Designing a minibinder against a Bacillaceae tail assembly chaperone

How can a small protein cover a long, oily surface while also accommodating the polar and charged groups scattered along it? That is the problem posed by this site on a tail assembly chaperone from Bacillaceae, where helices and loops present leucine, methionine and phenylalanine among glutamines, lysines and acidic residues. A 75-residue minibinder meets it with two helices.

Target sequence: MVVINLDRPRILRFGHKALKLMTTLTGKDFNNFEIDNANFEDLEKIMYCGLLYDAKENNETLKLEDMEDLLDEADTYTEIMEKMQLALDAAFGQMAADQKNLQRIVDQKKKK

Starting binder sequence: NSGRPPTREEKILLYMALLQLFINMQETQREATRRVFELLEQGEYDEAQRVLDGFNEFMRRMERIRRRLKRRINQ

The predicted pose of the binder on its target:
Amino acid sequence: MVVINLDRPRILRFGHKALKLMTTLTGKDFNNFEIDNANFEDLEKIMYCGLLYDAKENNETLKLEDMEDLLDEADTYTEIMEKMQLALDAAFGQMAADQKNLQRIVDQKKKK
Amino acid sequence: NSGRPPTREEKILLYMALLQLFINMQETQREATRRVFELLEQGEYDEAQRVLDGFNEFMRRMERIRRRLKRRINQ
Repeated sequence: MVVINLDRPRILRFGHKALKLMTTLTGKDFNNFEIDNANFEDLEKIMYCGLLYDAKENNETLKLEDMEDLLDEADTYTEIMEKMQLALDAAFGQMAADQKNLQRIVDQKKKK
Repeated sequence: NSGRPPTREEKILLYMALLQLFINMQETQREATRRVFELLEQGEYDEAQRVLDGFNEFMRRMERIRRRLKRRINQ
């Protein structure tokens, strides 16, 4: 569980629904890779998607327009980046576990 | 350019690339999983394995890209 200290400790988590929303909000996708220029607005969109889980668990309505003020509560820009990397590592780790589970299921069925 | 640390803006770009890679990998995994379960329900075990083999190869290629991106971020 990745926690980032903002106005309060918040869970930063990238699930598949949140990541699909992020593609829509940024207008960027992997196949086109048209990220010519990175800016703080893109960081706000990414963090918004990663904090939606926490907002839902706390019965809060988180809006994209709130993100500038919310991220200003972080101690440093470096802390935001480090927490994002940890949350991404966790998401990749879950995906690797799901891949192994799928292989195990196929192996089990083939033995029958 | 590979010899110097990335700037702040370059790090943001690299993280966005990593997120796009994750989205593509997750979407591909969902599709492969759906197809594998369909084939297993039909008793088509060899075809299910072939689908899974293709997905595993895709994942290995994406993991190489992911590792390259992470090395650049942490340089």

Every structure and binding effect described here is computed rather than measured. Each round makes a few replacements in the reference, meaning the best design so far, and compares the result with it. The starting binder is the first reference. Target residues are labelled as such, and all others belong to the binder.

1. The p.Leu18Phe/p.Glu27Ile/p.Ile73Leu variant is predicted to bind the target worse than the reference. Phe18 keeps leucine's contacts with target Leu88 and Phe92 and adds target Gln85. Ile27 exchanges a faint contact with target Lys20 for packing against target Thr23, while Leu73 has no steady partner. These contacts do not explain the decline, and the replacements are dropped.

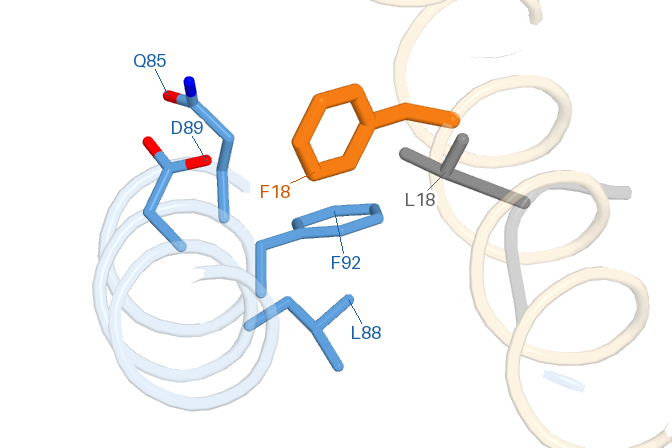
The p.Leu18Phe site with target Gln85, Leu88 and Phe92, showing the old side chain in gray, the new in orange and target residues in blue. These views use one predicted model apiece and draw its polar contacts as dashes; a bond that most other predictions lack is treated as absent in the text.

2. Predicted affinity after p.Tyr15Asn/p.Gln49Glu stands level with that of the reference, which stays. Asn15 retains a hydrogen bond to target Gln85 but loses tyrosine's packing and backbone hydrogen bond at target Met81. Glu49 forms a salt bridge with target Lys110, although it lies near the like charge of target Asp107. Gains and losses may cancel.

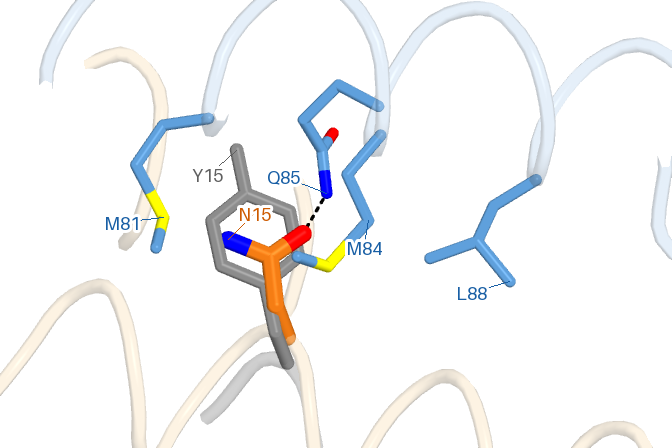
The p.Tyr15Asn site with target Met81, Met84 and Gln85.

3. For p.Phe22Ala/p.Leu52Asn, computed affinity shows no real departure from the reference, so neither replacement is kept. Ala22 still touches target Leu19 and Phe92 but no longer reaches target Ala91 or Met95. Asn52 hydrogen-bonds to target Gln103, where leucine only packs, and Asp46 pairs with target Lys110. These polar gains may offset the missing ring.

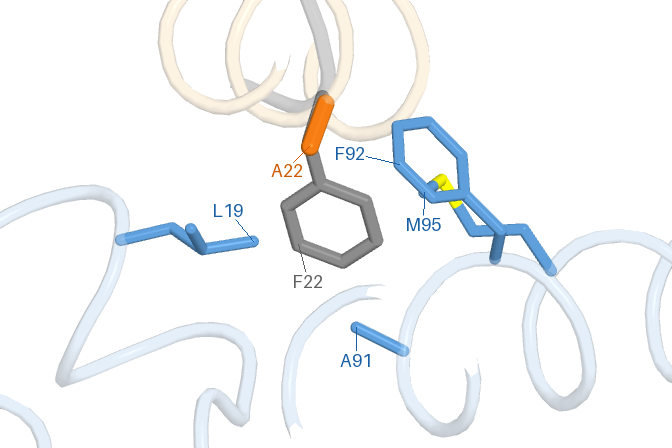
The p.Phe22Ala site with target Leu19, Ala91, Phe92 and Met95.

4. With p.Gln20His/p.Leu21Phe/p.Lys70Pro on the binder, predicted binding is sharply down, and the reference stays. His20 loses glutamine's hydrogen bond to the backbone of target Phe30, and position 21 has no steady contact before or after. Pro70 removes a salt bridge to target Asp89. Proline lacks a backbone amide hydrogen and may also disturb the second helix, though its effect is not isolated.

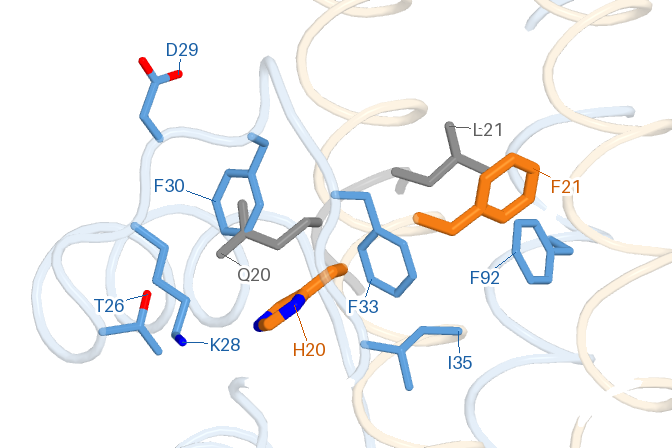
The p.Gln20His/p.Leu21Phe sites with target Lys28, Phe30, Phe33 and Phe92.

5. The p.Leu18Met/p.Phe22Tyr change is neutral for predicted binding and is not adopted. Tyr22 keeps the same partners as phenylalanine, suggesting room for a hydroxyl. Met18 only grazes target Leu88 and Phe92, which leucine rests against, so close packing there may be dispensable.

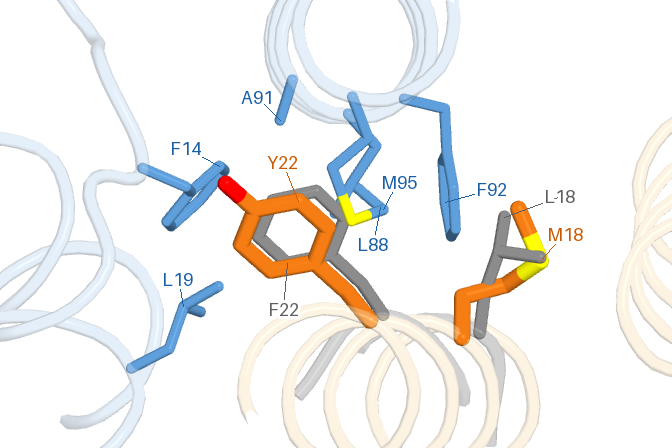
The p.Leu18Met/p.Phe22Tyr sites with target Leu19, Leu88, Phe92 and Met95.

6. The p.Leu40Ile/p.Met59Thr/p.Met62Phe variant is expected to bind about as well as the reference, which stays. Ile40 lies against target Lys109 as leucine does, and position 62 still lacks a steady partner. The shorter Thr59 lets go of target Met95 and Gln99, but Gln26 and Gln29 now meet that methionine, perhaps compensating.

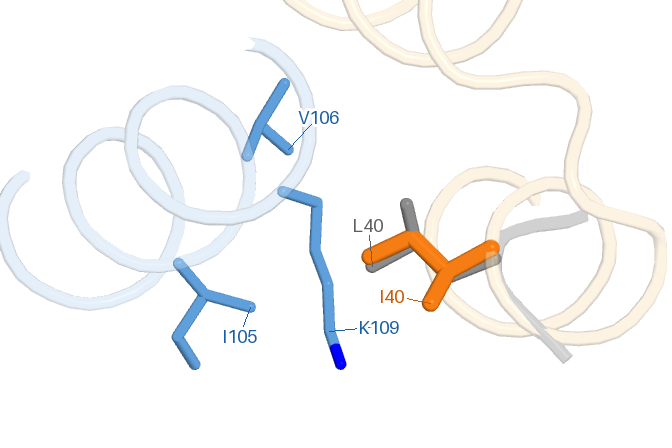
The p.Leu40Ile site with target Ile105, Val106 and Lys109.

7. Modelled affinity after p.Tyr15His/p.Leu21Val/p.Arg30Phe stands below that of the reference, so the set is dropped. His15 preserves tyrosine's packing but not its hydrogen bond to the backbone of target Met81. Phe30 largely loses arginine's contact with target His16, and Val21 has no steady partner. Gln20 also loses its hydrogen bond to target Phe30. Both bonds vanish in round 2 without a net penalty, so they seem an incomplete explanation.

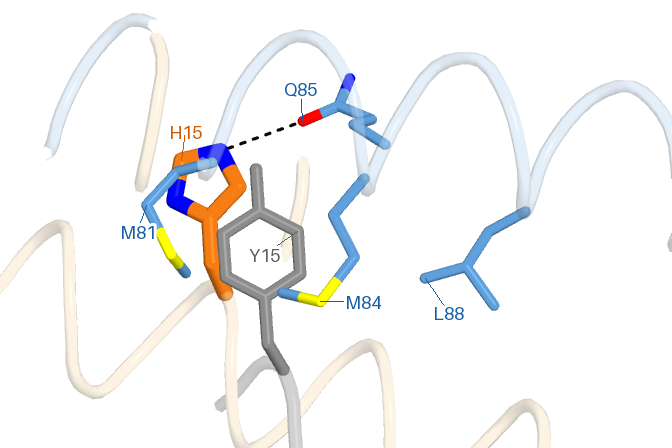
The p.Tyr15His site with target Met81, Met84 and Gln85.

8. For p.Tyr15Glu/p.Leu40Ile, predicted affinity shows no clear departure from the reference, which is retained. Glu15 packs against target Met81, Met84 and Gln85 without tyrosine's hydrogen bonds, and Ile40 still meets target Lys109. New links from Asp46 to target Lys110 and from Gln49 to target Gln103 may make up the difference.

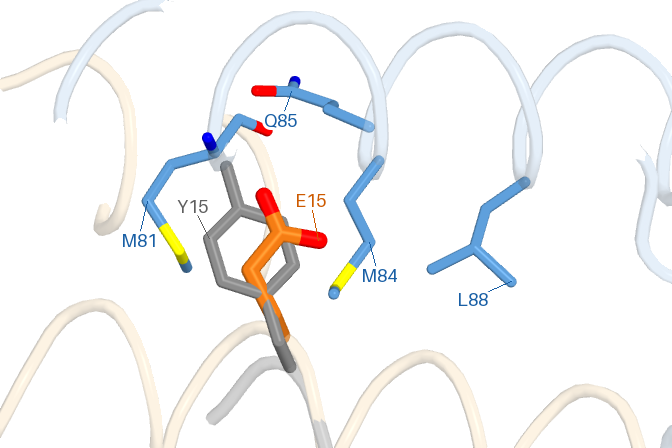
The p.Tyr15Glu site with target Met81, Met84 and Gln85.

9. With p.Val36Arg/p.Phe37Trp/p.Arg66Glu on the binder, computed binding is far down, and the set is discarded. In the reference, Val36 and Phe37 cover target Leu102, while Arg66 pairs with target Asp89. The variant cannot be placed reliably, so its contacts are unknown. Crowding of the nonpolar patch and repulsion between acids are both plausible.

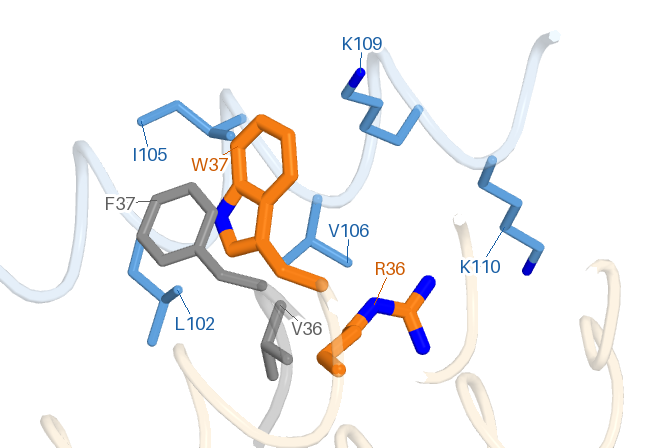
The p.Val36Arg/p.Phe37Trp sites with target Leu102, Ile105 and Val106.

10. The p.Leu13Phe/p.Gln49Glu change helps predicted binding, and this design becomes the reference. Leu13 touches target Ile35 and Ala38, whereas Phe13 lies against target Glu34 and Ile35. Nearby, Glu10 gains target Ile35, and Ile12 gains target Leu43 and Met81. Glu49 again bridges to target Lys110. The ring may seat this end of the first helix better, but neither replacement is tested alone.

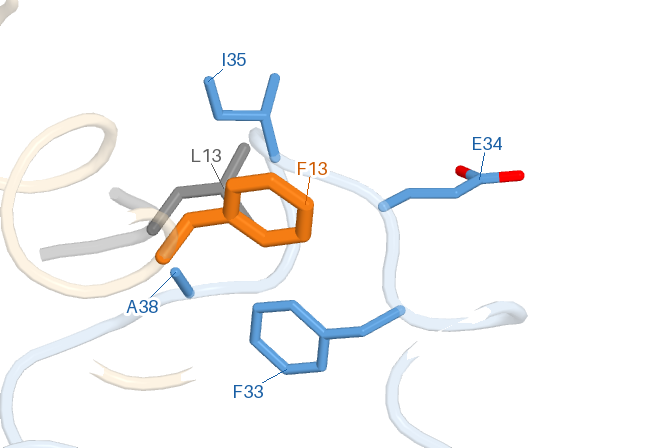
The p.Leu13Phe site with target Phe33, Glu34, Ile35 and Ala38.

11. The p.Tyr15Glu/p.Met16Phe/p.Arg66Phe variant is predicted to bind far worse than the reference, which stays. Glu15 loses the backbone hydrogen bond to target Met81. Phe16 exchanges methionine's contacts with target Phe30 and Asp42 for target Met22, Lys28 and Phe33, and Phe66 forfeits the salt bridge to target Asp89. Because Glu15 is tolerated in round 8, suspicion falls more on the new rings.

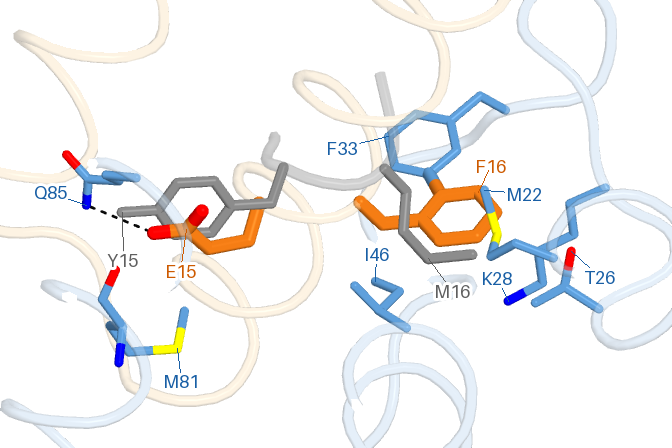
The p.Tyr15Glu/p.Met16Phe sites with target Met22, Phe33, Ile46, Met81 and Gln85.

12. Computed affinity after p.Phe22Val/p.Met59Leu stands below that of the reference, and both replacements are dropped. Val22 only skims target Leu19, Ala91 and Met95, which the ring packs against, and Leu59 keeps target Gln99 but loses target Met95. Tyr15 also loses its hydrogen bond to target Gln85. Since Ala22 is tolerated in round 3, smaller size at 22 is probably not the whole cause.

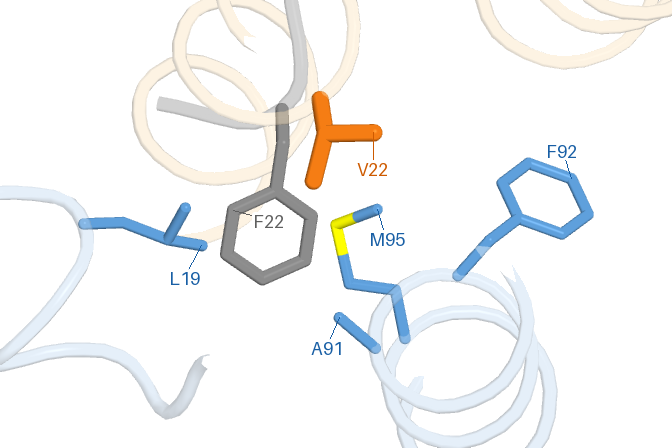
The p.Phe22Val site with target Leu19, Ala91, Phe92 and Met95.

13. For p.Leu52Lys/p.Asn74Asp, the affinity prediction is a decline from the reference, which stays. Lys52 hydrogen-bonds to target Gln103 but gives up leucine's contact with target Leu102, which Phe37 loses too. Position 74 goes from a marginal contact to no steady one. A charge at 52 may suit this nonpolar patch poorly.

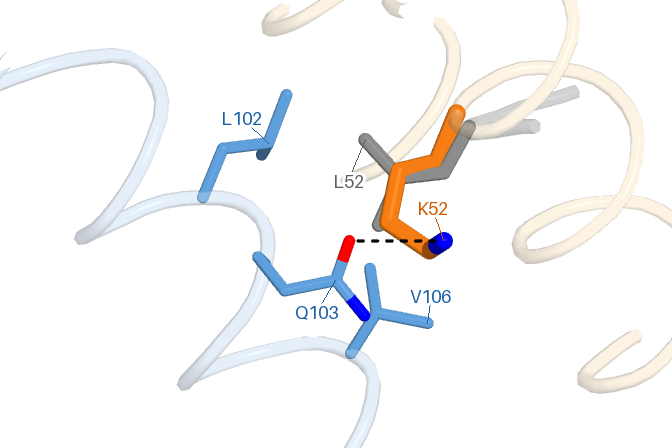
The p.Leu52Lys site with target Leu102, Gln103 and Val106.

14. With p.Val36Leu/p.Phe37Tyr on the binder, modelled binding is flat against the reference, so neither is kept. Both positions give up close packing with target Leu102, though Tyr37 retains target Ile105. Elsewhere, the backbone of Arg8 gains a hydrogen bond to target Tyr77. The patch appears to accept these conservative, uncharged replacements.

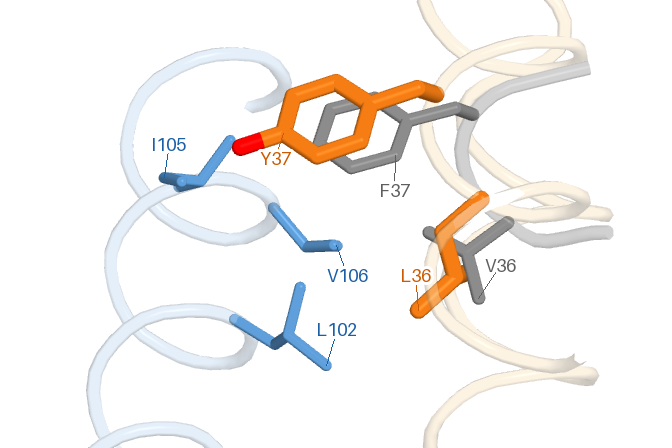
The p.Val36Leu/p.Phe37Tyr sites with target Leu102, Ile105 and Val106.

15. The p.Phe13Arg/p.Phe22Tyr/p.Leu52Ala change greatly hurts predicted binding and is discarded. Arg13 keeps target Ile35 but loses target Glu34, and neighbouring Ile12 loses target Leu43. Ala52 retains little of leucine's packing. Tyr22, tolerated in round 5, adds a hydrogen bond to the backbone of target Phe14, so positions 13 and 52 are the likelier causes.

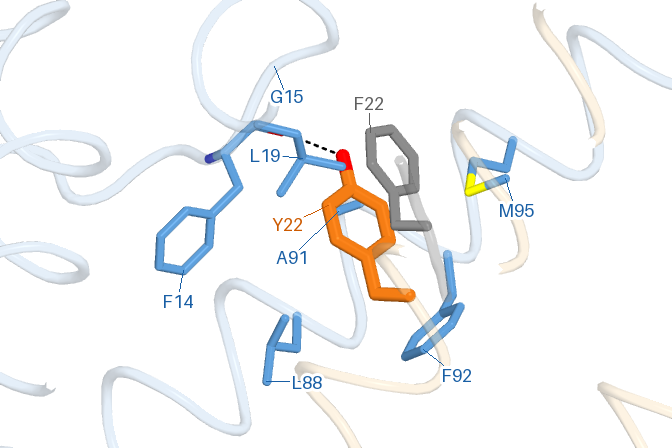
The p.Phe22Tyr site with target Phe14, Leu19, Phe92 and Met95.

16. The p.Phe13Lys/p.Leu19Asn variant is expected to bind worse than the reference, which stays. Lys13 hydrogen-bonds to the backbone of target Ile35 but loses the ring's contact with target Glu34. Asn19 keeps target Met22 and Leu88 while losing target Phe14, Leu19 and Ile46. Placing an amide among such oily groups probably costs hydration with little in return.

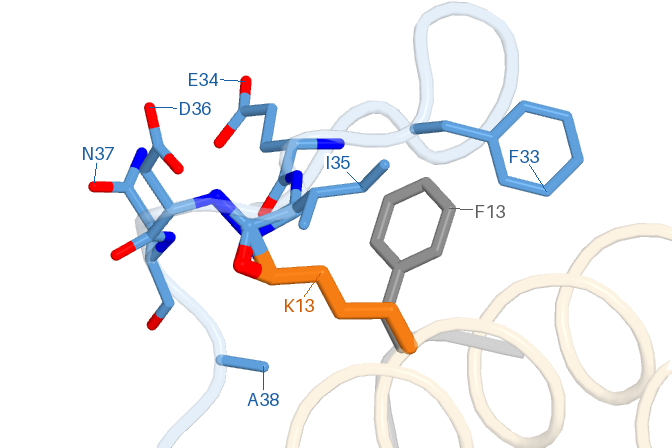
The p.Phe13Lys site with target Glu34, Ile35, Asp36 and Ala38.

17. Predicted affinity after p.Leu18Val/p.Leu19Ile/p.Gln26Asn stands above that of the reference, and all three replacements are carried forward. Val18 keeps target Phe92 but releases target Leu88. Ile19 loses target Phe14 yet remains among target Leu19, Met22, Ile46 and Leu88. Asn26 preserves the hydrogen bond to target His16 and adds packing against target Met95. The shapes may fit better together, but the contacts give no clear explanation.

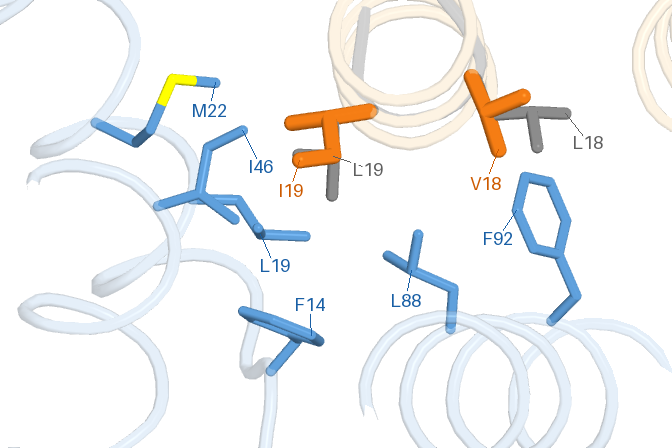
The p.Leu18Val/p.Leu19Ile sites with target Leu19, Met22, Ile46, Leu88 and Phe92.

18. For p.Phe13His/p.Ile23Ala/p.Asp46Ser, computed affinity shows a decline from the new reference, which stays. His13 gains a hydrogen bond to the backbone of target Glu34 but loses target Phe33, which Phe13 now touches. Ala23 no longer reaches target Lys20, and Glu27 loses its salt bridge to that lysine. Ser46 gives up another, to target Lys110. Lost packing and lost charge pairing may both contribute.

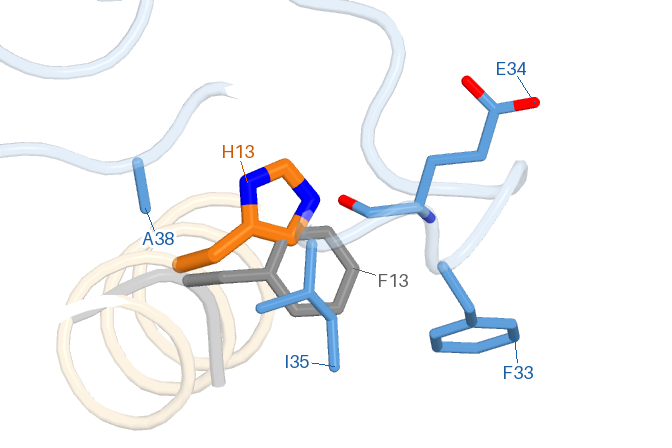
The p.Phe13His site with target Phe33, Glu34, Ile35 and Ala38.

19. With p.Ile12Met/p.Glu27Ser/p.Leu52Asn on the binder, predicted binding is down, and the reference stays. The binder shifts on the target, with Met12 meeting target Tyr77 and Met81 instead of isoleucine's partners between target Ala38 and Leu43. Ser27 loses the salt bridge to target Lys20. Asn52 makes the contacts tolerated in round 3, which points tentatively to the other replacements.

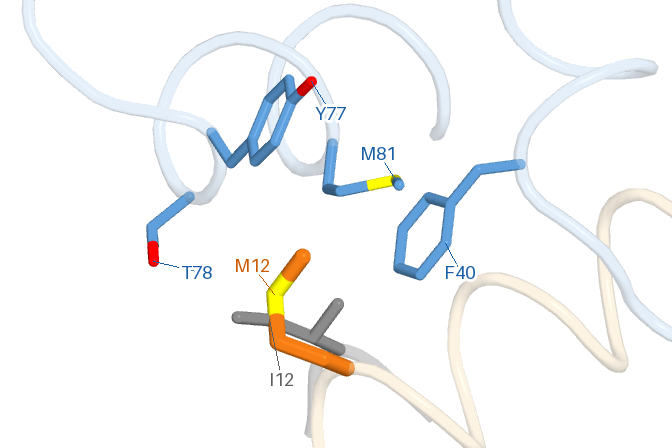
The p.Ile12Met site with target Phe40, Tyr77 and Met81, with the old binder laid onto the new pose.

The best design overall comes from round 17 and carries p.Leu13Phe/p.Leu18Val/p.Leu19Ile/p.Gln26Asn/p.Gln49Glu. It is predicted to bind better than the starting binder, and its interface is modelled with confidence.

Final binder sequence: NSGRPPTREEKIFLYMAVIQLFINMNETQREATRRVFELLEQGEYDEAERVLDGFNEFMRRMERIRRRLKRRINQ

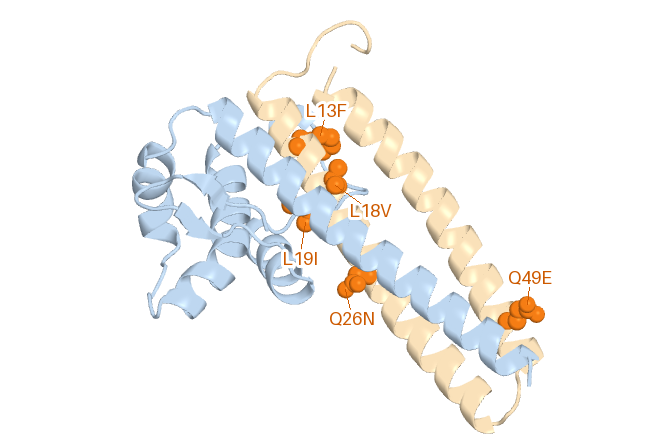
The whole final complex, with the target in pale blue, the binder in pale orange and side chains that differ from the start as orange spheres.

What does this target want from a binder? The predictions favor a long nonpolar face on the first helix, although grouped replacements leave each position's role an inference. That face places Ile12 near target Phe40 and Leu43, Phe13 against target Phe33 and Ile35, and an aliphatic residue at 19 among target Met22, Ile46 and Leu88. Ile19 fares well together with a compact Val18 and with Asn26, whose amide bonds to target His16. Farther along, uncharged side chains at 36, 37 and the second helix's position 52 cover the patch around target Leu102.

The favored design also matches the surrounding charges: Glu27 meets target Lys20, Asp46 and Glu49 meet target Lys110, and Arg66 and Lys70 meet target Asp89. Every variant that replaces either of those last basic residues is predicted to bind far worse. Tyr15 and Phe22 make broad contacts, yet both can be exchanged in some combinations without a predicted cost.

The predictions argue against polar or charged residues at 13, an amide at 19, lysine or alanine at 52, proline within the second helix, and removal of the salt bridges. They also caution against trading nonpolar packing for a new hydrogen bond, since variants that do so at 13 or 52 never improve on the reference.